Student: The starting design is a 72-residue minibinder with this sequence: MSEEEKEKLLEFVEEMVKELEKYGVDKENFKALANFFIEDMPKEDGDYEWVKEAIRNAADGLIEVKKLEEAQ

Its target is an ASCH domain-containing protein from Burkholderiaceae: MTEDVEALVAELARRGVAVPAGNVRIGGFGDSEALSESLIACVLTGVKRGTCSLAWSWEADGEPLPRAGDIEIVLDWHGRPAAVLRTLDVRIVPFDQVTAEFAASEGEADLSLAHWQTEHWRFFTDECARIGRVADGTMPLVCETFALLHALARPPRCE

Computed backbone of the complex, before any changes:
């Protein structure tokens, strides 16, 4: 984990991409190749400036929550670096209290809260099942906003 | 995207550079992102507004990074 991050940072440095010092993690977007490609394209165009995850998953996986200032190296579905992001803000928000503004910041589909709710209910229900929990409207989401520091891939068109 | 639209995007980049200078942001990082959006991303007819918004979002994001760094 730490060794994997250090190796990737060194590889990026050899390419001339300076990853800031600090808490660096490797991440990705989407639960399928098609979705991953679409979401990464939206990150690279700036349409996607937000992301969320289930706070219970961080606890279950024994991982510290993200914090403002953290760096994320985004890998595509095939493990290739696509972007470097910096976390700007982190808030814990119950599922039912996610705002339309935040949902739009995730850059998905028609940007609507209704679409966001449908897709994320499915996603977090599956995640709850994985960790032995039951989804409900008060489940705590880690809602992050971020900035793009480096673009490392040419995406297909953001949809 | 027409050559006229591309020229307008370049003017917009210069406007954003002036804004970034007010915050002390490294304008070379921004210019690299803007160049990626203008030259390297796949584009179709009507993409001018998408590219302009991407440029604005990049500038805004770098300003927020600068503010975060100064607060630490």

How does the binder sit?

Tutor: Every structure and binding outcome here is a computed prediction, not a measurement. On binder helix 2, N29 hydrogen-bonds to the backbone of target L149, L33 rests on target L148, and F36 lies along target A151 and A153 to P155. In the following loop, M41 meets target T45, while E44 and D47 form salt bridges with target R157. Helix 3 sets W50 against target T45, E64 against target L88, and V65 and E69 against target R86.

Student: With that as the parent sequence, what does D to F at position 47 do?

Tutor: Predicted binding is essentially unchanged. The loop gives up a salt bridge to target R157 and the ring finds no lasting partner, while binder F37 picks up target L148. That bridge seems dispensable, but the substitution is not kept.

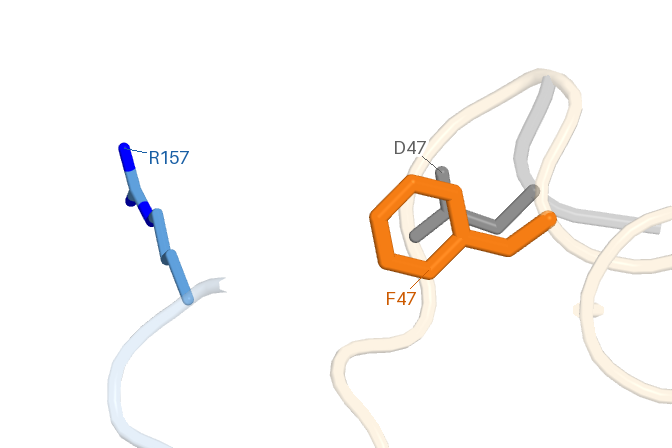
D to F at position 47 is shown near target R157, with the old side chain gray, the new one orange and the target blue. Throughout, dashed lines are the polar contacts of just the one model drawn; only those that persist from model to model count as bonds in the text.

Student: What about L to K at position 33 with F to Y at position 37?

Tutor: This mutant has a large predicted loss and no reliable placement on the target. In the parent sequence's helix 2, L33 rests on target L148, and F37 grazes target L44, T45 and L148. Both substitutions bring polar groups to a mostly nonpolar patch, though the pair cannot separate their effects.

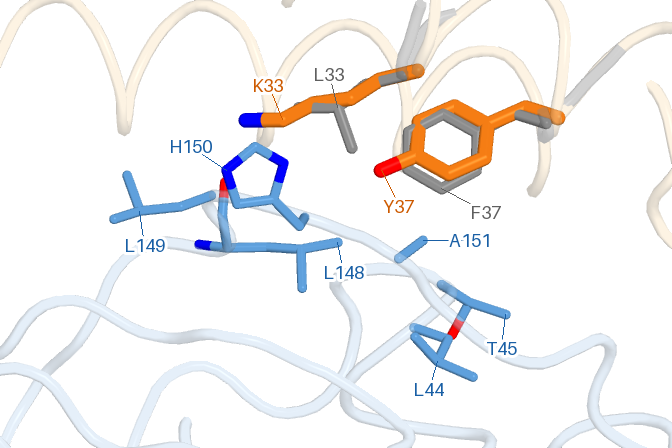
L to K at position 33 and F to Y at position 37 are overlaid on the parent pose near target L44, T45 and L148.

Student: And L to K at position 33 alone?

Tutor: Again the predicted loss is large, with no dependable pose, so lysine is enough to do the damage. Burying a charge against target L148 probably costs it water without supplying a partner.

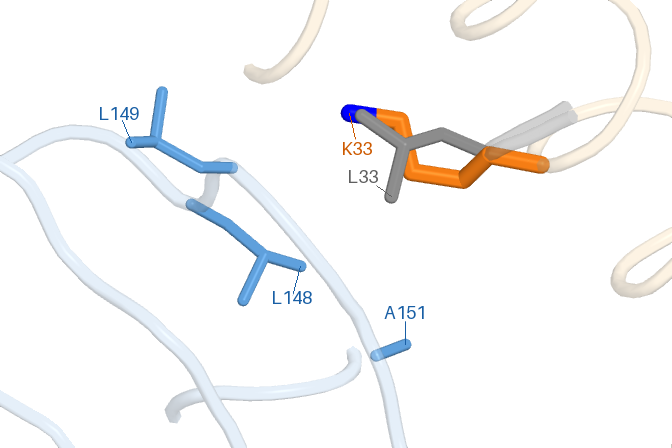
L to K at position 33 is overlaid on the parent pose near target L148, L149 and A151.

Student: How does V to E at position 65, in helix 3, fare?

Tutor: It brings a large predicted loss. Valine lies against target R86, so glutamate might seem a natural partner, yet no convincing complex emerges. Arginine also has a hydrocarbon stem, and this spot may need nonpolar packing more than an opposite charge.

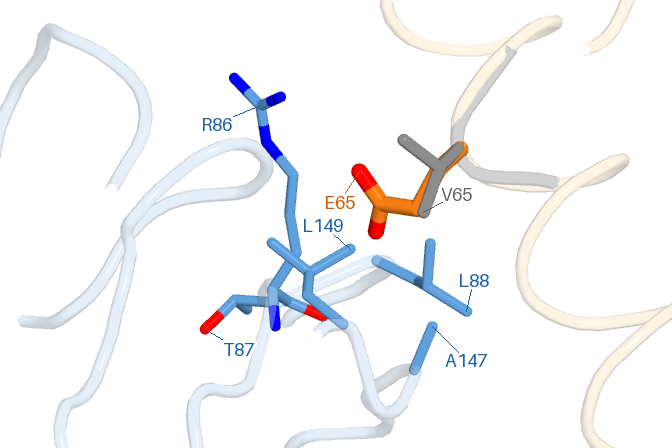
V to E at position 65 is overlaid on the parent pose near target R86, L88 and L149.

Student: What happens with L to M at position 33?

Tutor: There is a predicted loss, milder than with lysine, and the pose is uncertain. Methionine preserves the nonpolar character that suits target L148, but its flexible, unbranched chain may fit less snugly than leucine.

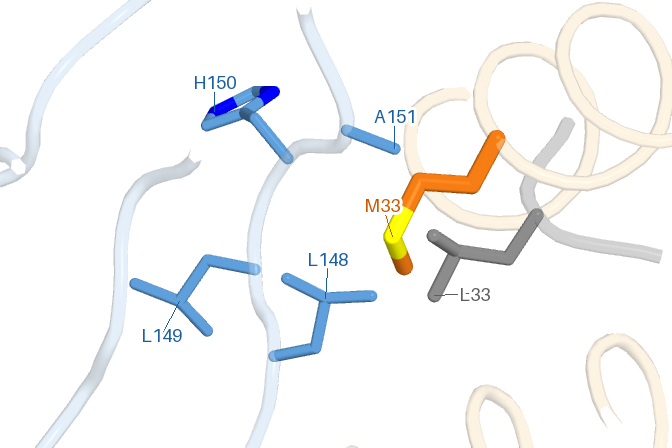
L to M at position 33 is shown beside target L148 to A151.

Student: And L to M at position 62?

Tutor: That also gives a predicted loss, without a trustworthy pose. Binder L62, in helix 3, only brushes target L148 and L149, so its contacts do little to explain the result.

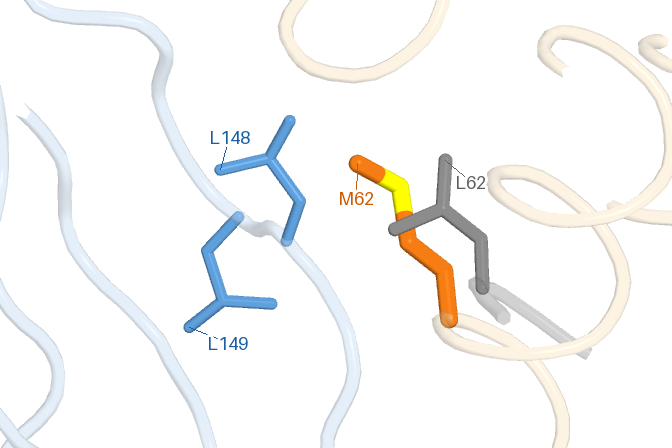
L to M at position 62 is shown beside target L148 and L149.

Student: What does E to V at position 64 do?

Tutor: A large predicted loss follows. Glutamate leans on target L88, whereas the mutant cannot be placed reliably. Although valine is more hydrophobic, it is shorter and branches near the backbone, which may cost both reach and helix stability.

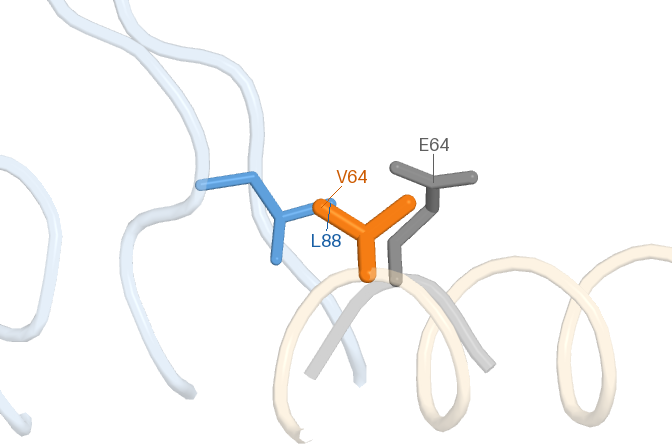
E to V at position 64 is shown beside target L88.

Student: And E to R at position 64?

Tutor: Predicted binding holds about level, and the parent sequence stays. Arginine lies against target L88 as glutamate does. Since either charge is tolerated, a long, helix-friendly side chain is probably what counts.

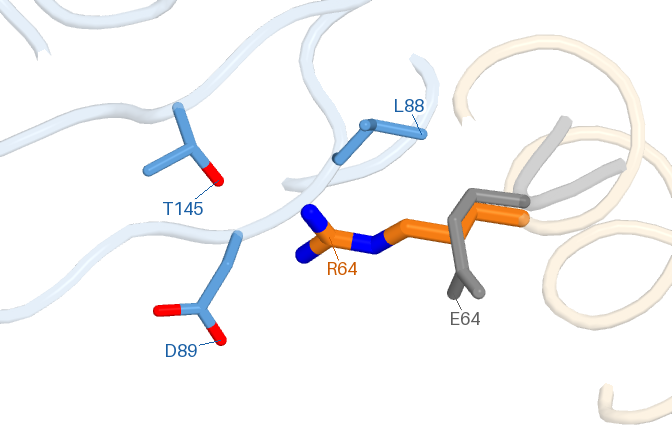
E to R at position 64 is shown with target L88, D89 and T145.

Student: What about A to L at position 54?

Tutor: The mutant suffers a large predicted loss. This helix 3 alanine just reaches target T45, and leucine leaves no credible pose. A light contact need not mean spare room: the helix may pass too close for a bigger side chain.

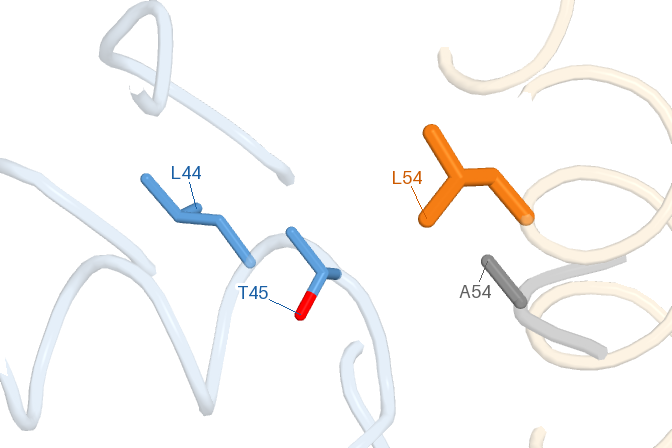
A to L at position 54 is shown near target L44 and T45.

Student: How about V to I at position 65?

Tutor: It too produces a large predicted loss. Valine's contact with target R86 gives way to an uncertain placement, although isoleucine adds just one carbon. Taken with glutamate, this suggests a tight limit on size.

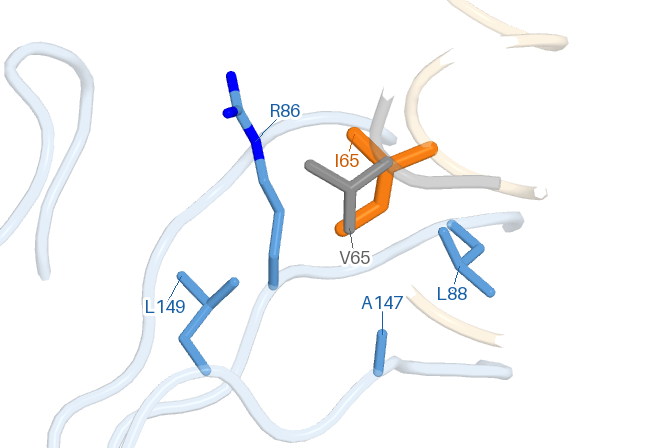
V to I at position 65 is shown among target R86, L88, A147 and L149.

Student: What does W to F at position 50 do?

Tutor: It gives a predicted gain, and this mutant becomes the parent sequence. Early in helix 3, phenylalanine keeps tryptophan's contact with target T45 and adds target V47, while binder F36 reaches target L44. The smaller ring may settle more easily against this small nonpolar surface.

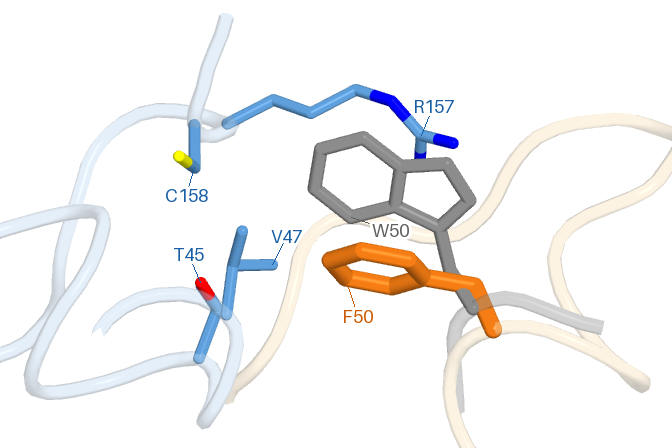
W to F at position 50 is shown with target T45, V47, R157 and C158.

Student: And F to V at position 36 with D to Y at position 45?

Tutor: Together they yield a predicted gain, and both enter the parent sequence. Binder position 36 trades target L44 and A151 for P155. In the binder loop, D45 has no stable partner, but Y45 lies against target V47 and L111 and hydrogen-bonds to the backbone of target A109. Tyrosine suits such a site, offering both a ring and a hydroxyl.

Binder F37, M41 and P42 also gain target G46, V47 and T45, respectively, while binder L33 loses target L149 and H150, and binder L68 loses target A68. Neither substitution can take the credit alone.

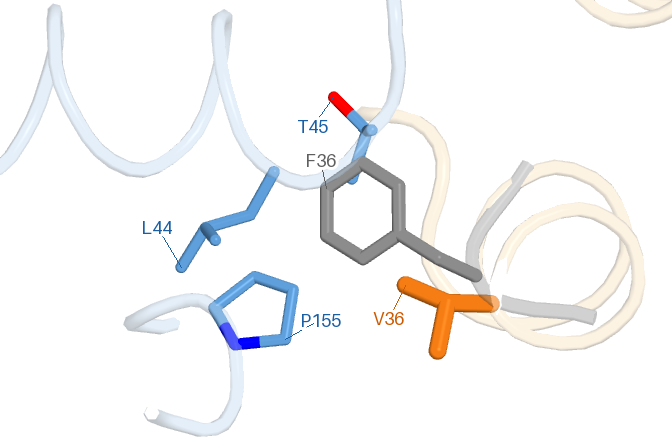
F to V at position 36 is shown near target L44, T45 and P155, with the old binder overlaid on the new pose.

Student: What comes of G to L at position 61?

Tutor: The result is a large predicted loss. This helix 3 glycine skims target L88 and A147, and the mutant has no reliable pose. Having no side chain probably permits a close approach that leucine obstructs.

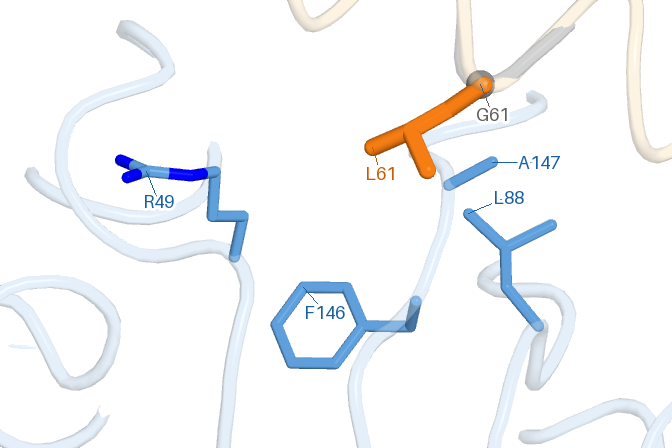
G to L at position 61 is overlaid on the parent pose near target R49, L88, F146 and A147.

Student: And L to Y at position 33 with A to S at position 54?

Tutor: The pair shows a large predicted loss, with its placement unresolved. In the parent sequence, L33 meets target L148 and A151, and A54 sits against target G46. Tyrosine may be too bulky, or serine's hydroxyl may lack a partner; either or both could be responsible.

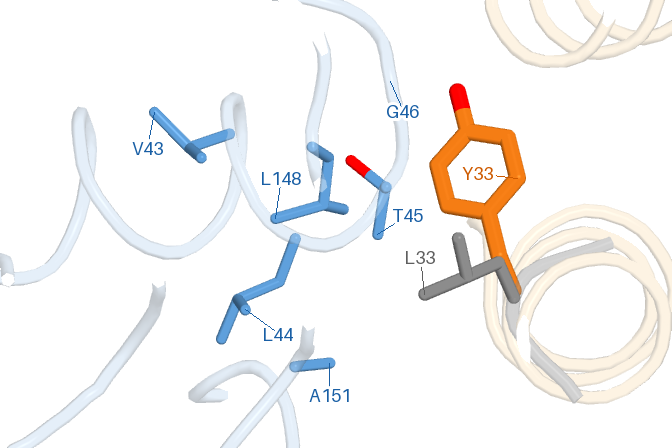
L to Y at position 33 is overlaid on the parent pose near target L44, L148 and A151.

Student: What about Y to D at position 45 with L to A at position 62?

Tutor: The predicted loss is large, and the binder shifts. Aspartate gives up tyrosine's contacts with target V47, L111 and A109, while alanine loses leucine's hold on target L149. Binder M41, P42 and F50 also shed contacts, though binder L68 regains target A68. Removing nonpolar surface at both sites plausibly explains this, but their shares are unknown.

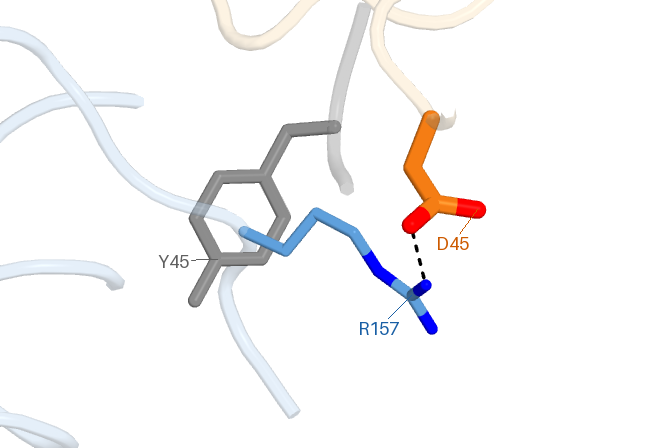
Y to D at position 45 is shown with target R157, with the old binder overlaid on the new pose.

Student: How do L to P at position 62 and E to L at position 64 fare?

Tutor: They cause a large predicted loss. The original residues touch target L149 and L88, respectively, and the mutant has no convincing pose. Proline may disrupt helix 3 because it cannot donate a backbone hydrogen bond, but leucine's part is not isolated.

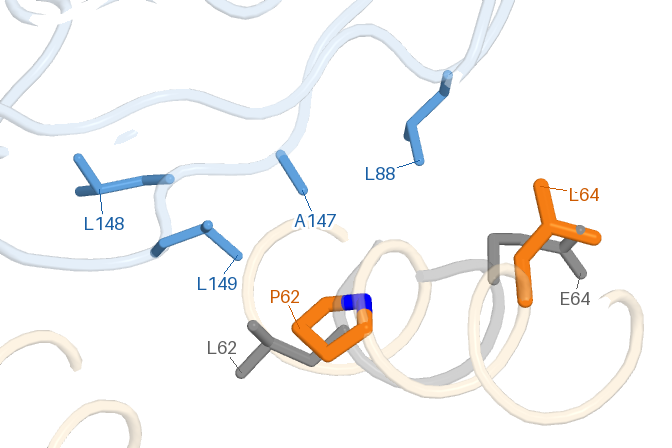
L to P at position 62 and E to L at position 64 are overlaid on the parent pose near target L88 and A147 to L149.

Student: And V to L at position 36?

Tutor: This substitution earns a predicted gain and is kept. Valine rests on target P155, whereas leucine only grazes target L44, T45, A151 and P155, so its own contacts hardly explain the gain. Leucine favors helices more than valine does and may seat helix 2 better, consistent with binder F37 now meeting target L148.

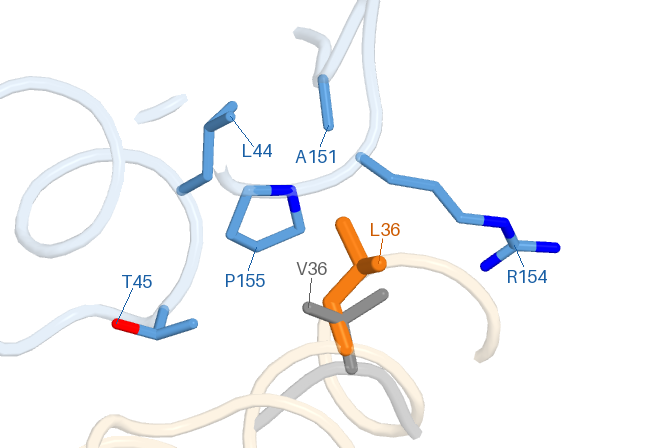
V to L at position 36 is shown among target L44, T45, A151, R154 and P155.

Student: Which design ranks highest overall?

Tutor: That mutant does, with a large predicted gain over the start and a confidently modeled interface. Its net substitutions are F to L at position 36, D to Y at position 45 and W to F at position 50.

Its sequence is: MSEEEKEKLLEFVEEMVKELEKYGVDKENFKALANLFIEDMPKEYGDYEFVKEAIRNAADGLIEVKKLEEAQ

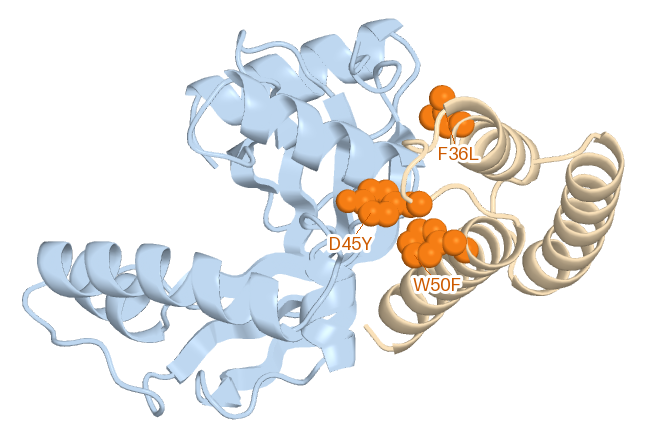
The whole final complex shows the target in pale blue and the binder in pale orange, with side chains that differ from the start as orange spheres.

Student: So what does this target want from a binder?

Tutor: The predictions favor nonpolar side chains of closely matched size. On binder helix 2, that means L33 and F37 against target L148, with leucine preferred over valine at position 36. Aromatic binder residues Y45 and F50 cover target V47 and L111. Helix 3 does best with small A54 and G61, L62 against target L149, a long side chain of either charge at position 64 beside target L88, and compact V65 against target R86 and L149. Binder N29 and Y45 add hydrogen bonds to the target backbone, and E69 pairs with target R86, although N29 and E69 are never varied.

The predictions argue against lysine or methionine at binder position 33, methionine at 62, valine at 64, and added bulk at 54, 61 or 65, even where the existing contact looks light or the substitution looks conservative.